Editing a minibinder against Chaetomium profilin

The target is profilin from Chaetomium.

Target sequence: MSWQAYVDTSLVATGHVQKACIASIAGDGIWANSPGFAISPDELKTISQIIKELGADSTPMLDHARAEGIYVAGVRYVVAGGAEQGIYARKGKEGVYIAKSNQAIIITWHDENTFAGNASSVTVNLVKYLTGVGY

Starting binder sequence: QTLFDRLMAGTKEIVAKYSGEELRKEYRKFLLAFVAQGKREVAAAKARLAASGGPSKAAVEFVEAEQYLVEEVSENVEKIVPNVVAMKAQ

All structures and effects described here come from computation, and none has been measured in an experiment.

The first edit is Lys79Gln, in helix 3 of the binder, where the lysine only grazes the target's Asn113. With this edit, the binder is predicted to hold the target just as firmly. Gln79 makes no lasting contact, and binder Asn83 loses a hydrogen bond to target Asn118 at no apparent cost. The starting design remains the template, the best design so far, on which each new variant is built.

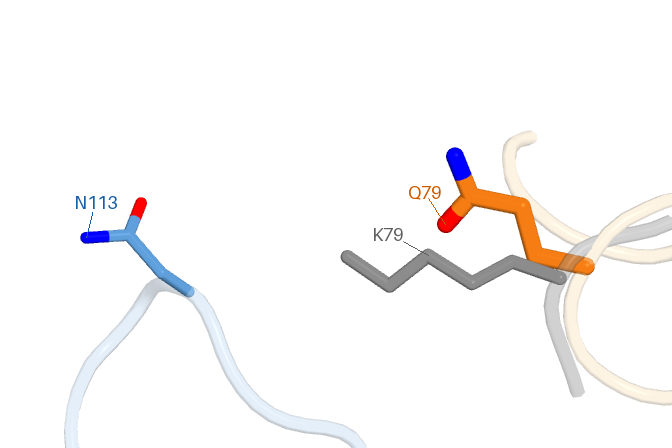
Lys79Gln beside target Asn113, with the old side chain in gray, the new one in orange and the target's residues in blue. Only one of the repeated predictions is pictured each time, with dashes for its possible hydrogen bonds; the text follows the consensus of the predictions, so the two can differ.

Glu61Asp shortens a helix 3 side chain that forms a salt bridge with target Arg76 and rests against target Val78. Predicted engagement is comparable to the template's, and the edit is not kept. Aspartate retains both contacts, suggesting that either acid can reach, while some packing shifts elsewhere and binder Glu75 gains a salt bridge to target Lys93.

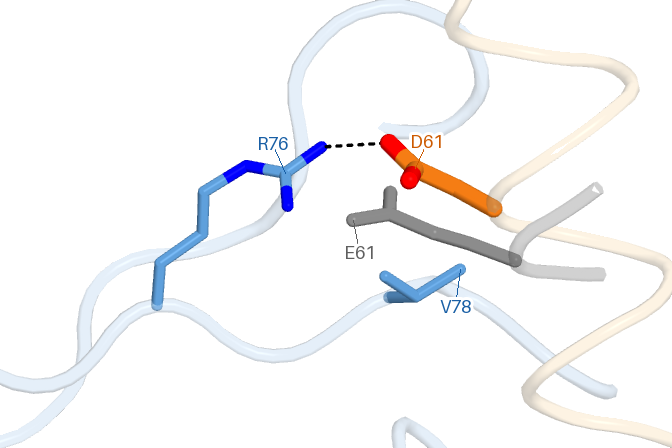
Glu61Asp with target Arg76 and Val78.

Tyr68Asp replaces a helix 3 ring that lies against the target's loop residues Gly92 and Lys93. Carrying it, the design is expected to be a stronger binder, and it becomes the template. Asp68 touches only the glycine, but binder Glu75 pairs with target Lys93, binder Leu69 meets target Arg90, and binder Ala65 moves from that arginine to target Val78. Some packing on target Phe115 is lost. An acid plausibly suits this positively charged neighborhood. The new salt bridge alone is a doubtful explanation, since it also appears with Glu61Asp and brings no gain there.

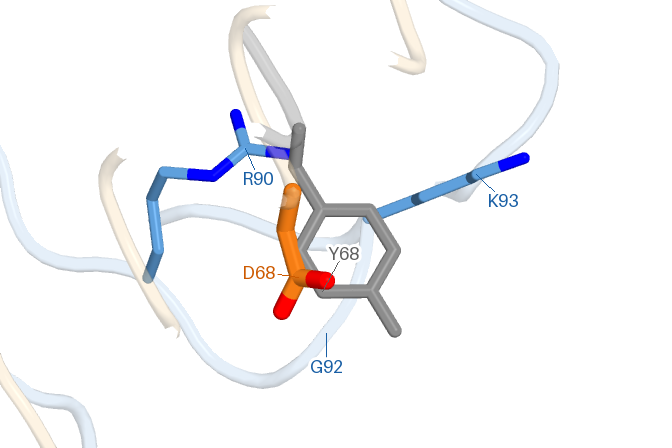
Tyr68Asp with target Arg90, Gly92 and Lys93.

Arg40Lys changes a helix 2 residue that has no stable contact with profilin. Built into the template, it preserves predicted binding and is not adopted. Lysine keeps the charge and also stays off the target, which probably explains the indifference.

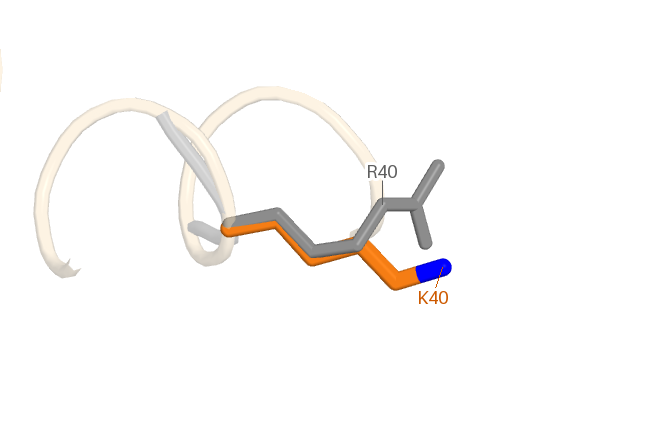
Arg40Lys, with no target residue near enough to draw.

Phe4His alters a helix 1 ring nestled against the target's Tyr88, Tyr97 and Ala116. Set against the template, this variant is a weaker binder in the model, so Phe4 stays. Histidine keeps target Tyr88 and forms a hydrogen bond to target Ser120, but lets go of the other two partners. A polar bond seems a poor trade for burying a hydrophobic ring among tyrosines.

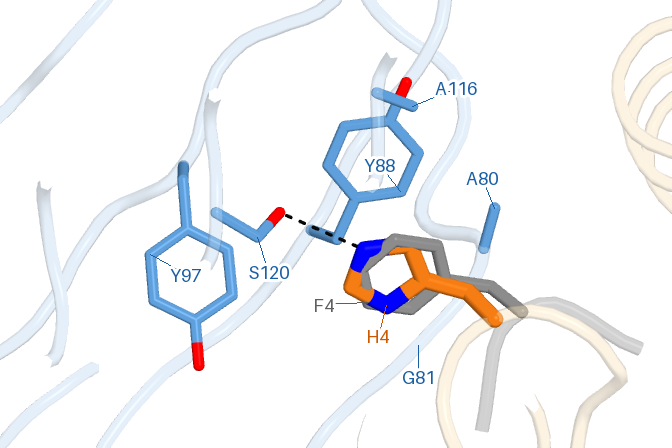
Phe4His with target Tyr88, Tyr97, Ala116 and Ser120.

Next door in helix 1, Asp5Leu replaces an acid that hydrogen-bonds to the backbone of target Gly82. The computed verdict is a large loss, and the edit is dropped. Leucine lies against target Gly82 and Ala83, but its side chain cannot accept a hydrogen bond. This stretch of backbone apparently needs a well-placed acceptor more than a greasy cover.

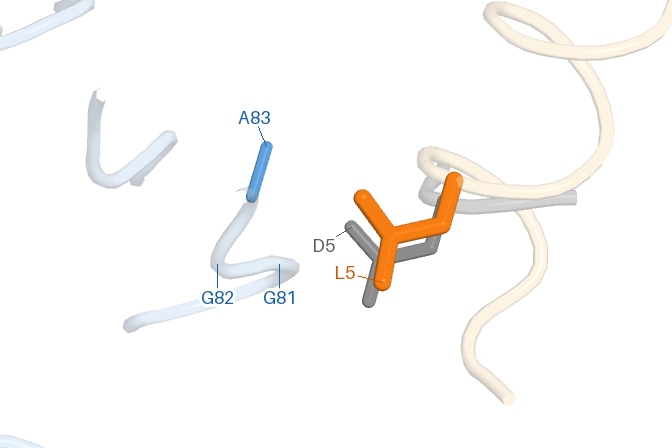
Asp5Leu with target Gly81, Gly82 and Ala83.

Arg48Lys exchanges one basic residue for another at a helix 2 position with no regular target partner. With it, the modelled binder holds profilin as firmly as before, and the template is unchanged. The lysine finds no partner either, so the interface likely feels little of the swap.

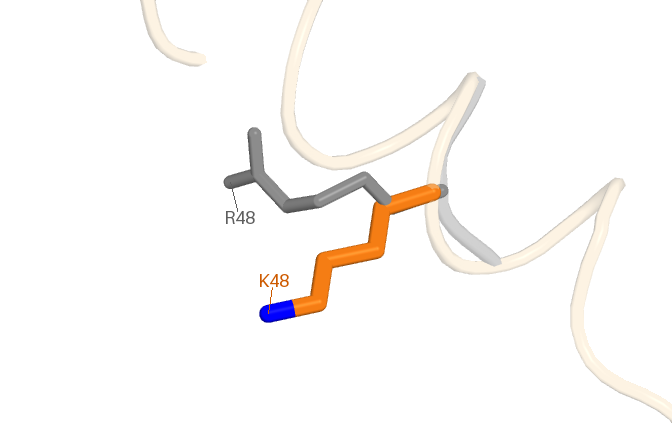
Arg48Lys, with no target residue within drawing distance.

Lys79Gln now returns on the template containing Asp68, where the lysine donates a hydrogen bond to the backbone of target Asn113. Predicted engagement is again comparable, and Lys79 stays. Glutamine gives up that bond without replacing it. A bond made by a long, flexible side chain may be worth little, especially where water can substitute.

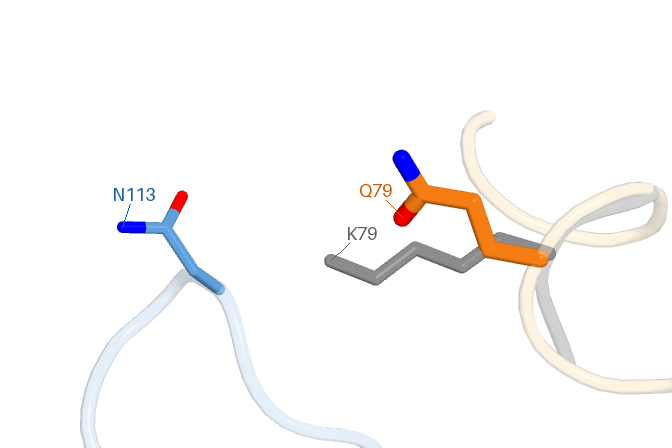
Lys79Gln with target Asn113.

Phe4Trp puts a larger ring where phenylalanine meets the target's Tyr88, Tyr97 and Ala116. Carrying it, the binder is predicted to be weaker than the template, which stands. Tryptophan keeps those partners and adds target Gly81, Gly117 and Ser120, while binder Val84 loses touch with target Phe115. The extra bulk may disturb how the helices sit: touching more residues need not mean fitting better.

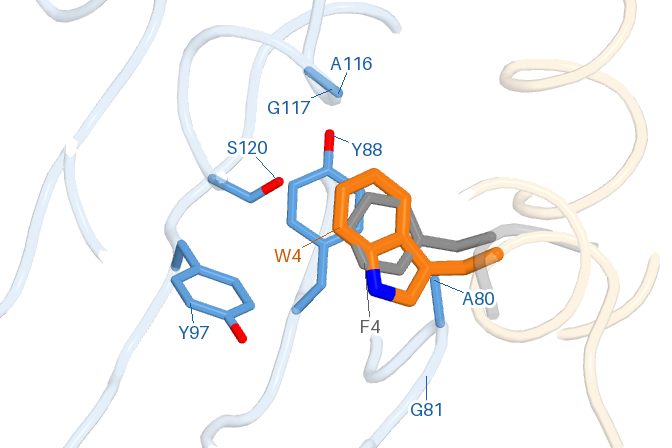
Phe4Trp with target Gly81, Tyr88, Tyr97, Ala116, Gly117 and Ser120.

Asp5His revisits the aspartate bonded to the backbone of target Gly82. Introduced into the template, it loosens predicted binding and is discarded. Histidine settles on no target residue, and binder Ala65 parts from target Val78. As with leucine, the missing backbone hydrogen bond is the likely cause.

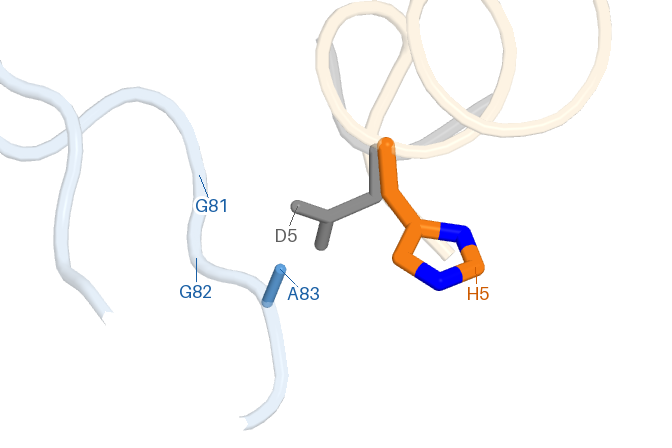
Asp5His with target Gly81, Gly82 and Ala83.

Phe4His/Ile80Gln changes both the ring against target Tyr88, Tyr97 and Ala116 and a helix 3 isoleucine that leans on target Phe115. Compared with the template, the variant is a weaker predicted binder and is set aside. It docks differently, with His4 against target Val78 and Gln80 lacking a consistent contact. Losing the phenylalanine is a reasonable suspect, because Phe4His is harmful alone, but the share due to Gln80 is unknown.

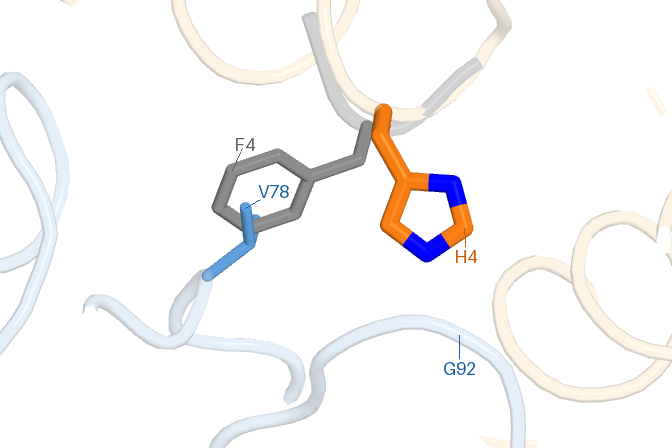
Phe4His from the double edit, with target Val78 and Gly92 and the old binder laid onto the new pose.

Phe4Leu substitutes a branched hydrophobic side chain for the ring that touches target Tyr88, Tyr97 and Ala116. The computed result is a large loss, and the template keeps Phe4. Leucine reaches only target Tyr88, and several helix 3 contacts rearrange. Hydrophobicity alone appears insufficient here, and the size and flat face of phenylalanine probably matter too.

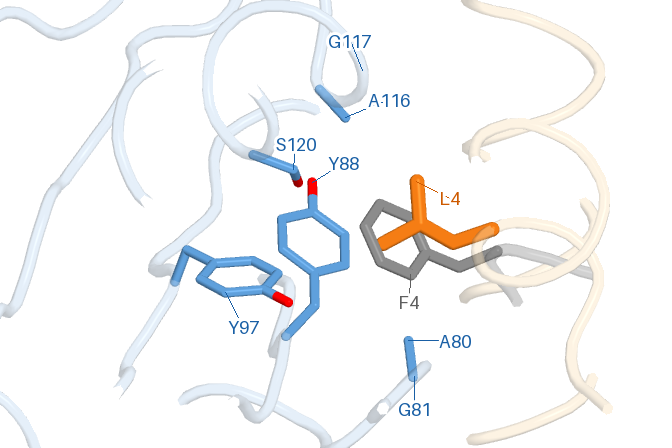
Phe4Leu with target Tyr88, Tyr97 and Ala116.

Leu7Gln/Ile80Gln replaces two hydrophobic residues, in helices 1 and 3, that both touch target Phe115. With this pair, the binder is predicted to hold the target more firmly, and both edits enter the template. Gln7 just brushes target Gly117. Gln80 stays on target Phe115, joined by binder Glu72 and Asn76, while binder Phe4 gains target Gly81 and binder Ala65, Leu69 and Lys79 each lose an interaction. Helix 3 may settle better around the target's ring, since polar side chains can pack through their carbon stems. Neither edit is tested alone, so the credit belongs to the pair.

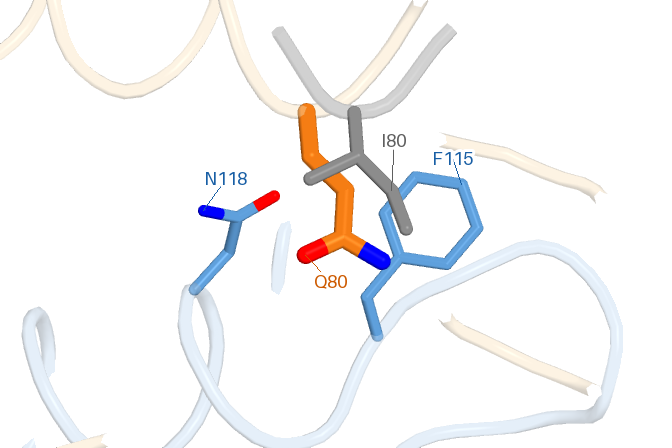
Ile80Gln from the double edit, with target Phe115 and Asn118.

Phe4His is tried on the updated template, where phenylalanine touches the target's Gly81, Tyr88, Tyr97, Ala116 and Ser120. Predicted engagement is greatly reduced, and the edit is rejected. Histidine now keeps both tyrosines and the alanine and hydrogen-bonds to the serine, but binder Glu72 loses its bond to the backbone of target Ala116 and, like binder Lys79, leaves target Phe115. Even with similar neighbors, a polar ring seems a poor substitute for a hydrophobic one.

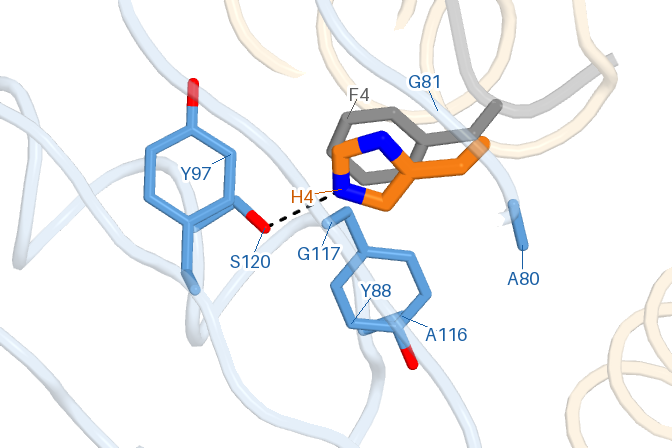
Phe4His with target Gly81, Tyr88, Tyr97, Ala116 and Ser120.

Ala58Ile enlarges a helix 3 residue that sits against target Ala67. The design carrying it is expected to bind about as well as the template, so Ala58 remains. Isoleucine also reaches target Val78, while binder Phe4 loses target Gly81. There appears to be room for a larger side chain, with no net reward for filling it.

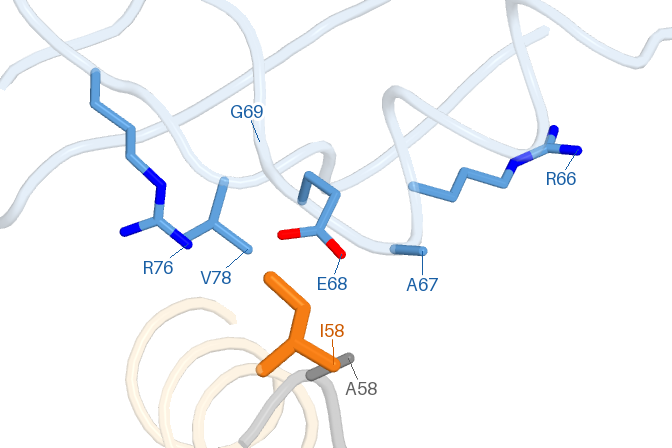
Ala58Ile with target Ala67, Arg76 and Val78.

Pro82Ser replaces a helix 3 proline that has no persistent contact with profilin. Built into the template, it tightens predicted binding and is carried forward. Serine has no regular partner either, so the contacts do not explain the gain. Proline cannot donate a helical backbone hydrogen bond, and replacing it might relieve strain in helix 3.

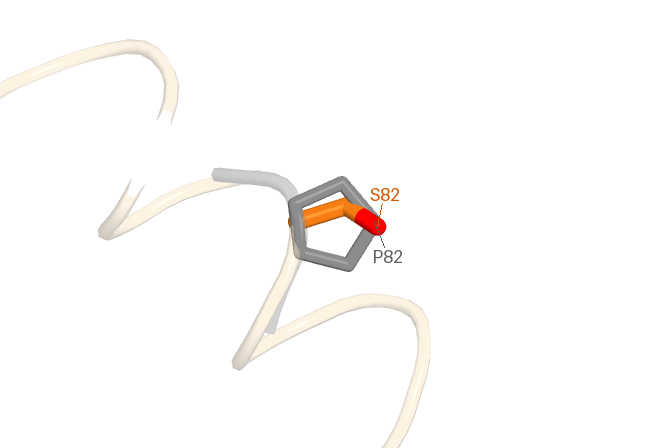
Pro82Ser, with no target residue close enough to show.

Lys57Glu reverses the charge of a helix 3 lysine that lies near the similarly positive target Arg76. This variant is an equivalent predicted binder and is not kept. Glutamate removes the like-charge pairing but forms no stable contact, which suggests that the original repulsion is mild.

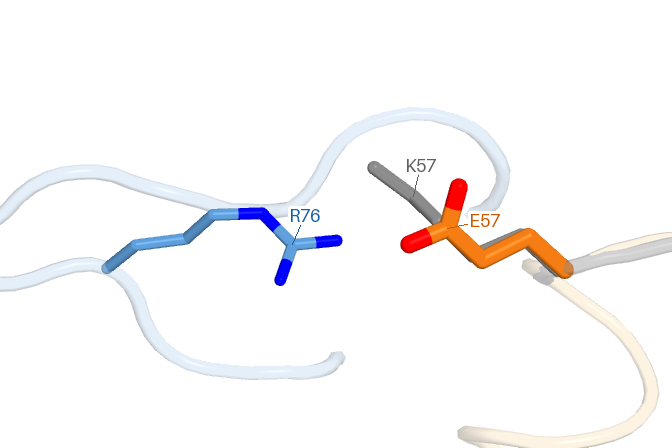
Lys57Glu with target Arg76.

Val35Ile/Lys57Thr changes a helix 2 valine with no lasting target contact, along with the same lysine near target Arg76. The computed verdict is neutral, and the template stands. Neither new side chain engages profilin consistently. The two effects cannot be separated, but the result fits the idea that charge at position 57 matters little.

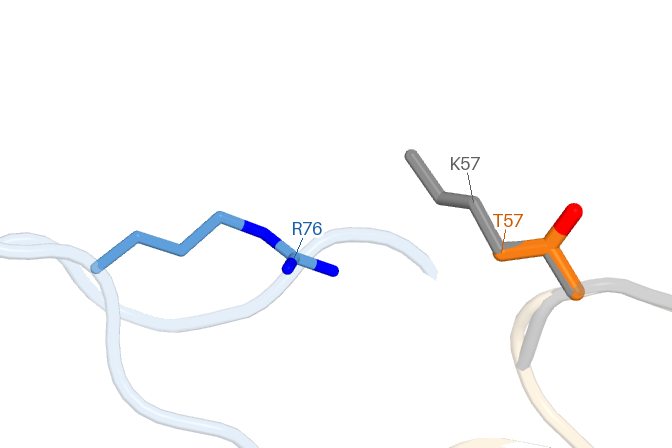
Lys57Thr from the double edit, with target Arg76.

Glu72Gln/Asn83His alters two helix 3 residues. The glutamate forms a salt bridge with target Arg90, rests on target Phe115 and hydrogen-bonds to the backbone of target Ala116. The asparagine touches target His16 and hydrogen-bonds to target Asn118. With these edits, the binder is predicted to hold the target less firmly, and neither is adopted. Gln72 hydrogen-bonds to target Arg90 and the backbones of target Lys93, Glu112 and Thr114, and lies against target Lys93 and Phe115. His83 keeps only target His16. The new bonds may not repay the lost salt bridge and original hydrogen bonds, though either edit could be responsible.

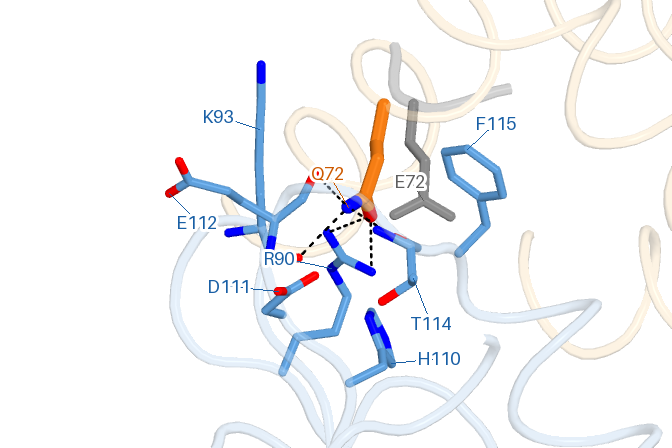
Glu72Gln from the double edit, with target Arg90, Lys93, Glu112, Thr114 and Phe115.

The best design overall carries Leu7Gln/Tyr68Asp/Ile80Gln/Pro82Ser. It is predicted to bind far better than the starting design, and its interface is modelled with confidence.

Final binder sequence: QTLFDRQMAGTKEIVAKYSGEELRKEYRKFLLAFVAQGKREVAAAKARLAASGGPSKAAVEFVEAEQDLVEEVSENVEKQVSNVVAMKAQ

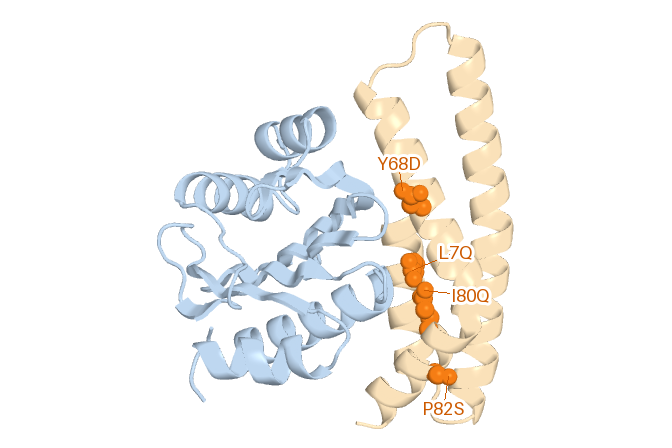
The whole final complex, with the target in pale blue, the binder in pale orange and the side chains that differ from the start as orange spheres.

The predictions favor a binder anchored at the start of helix 1. Position 4 does best with phenylalanine against target Tyr88, Tyr97 and Ala116, with histidine, leucine and tryptophan all to be avoided. Position 5 does best with aspartate bonded to the backbone of target Gly82, a role that neither leucine nor histidine fills.

Along helix 3, the predictions favor acids facing the target's basic residues: glutamate or aspartate at 61 for target Arg76, and aspartate in place of tyrosine at 68, near target Arg90 and Lys93. Binder Glu72 and Asn83 are best retained, although they are tested only together. Glutamines at 7 and 80 are favored as a pair, with helix 3 packing around target Phe115, and serine is preferred to proline at 82. The substitutions tried at binder positions 35, 40, 48, 57, 58 and 79 leave predicted binding about the same.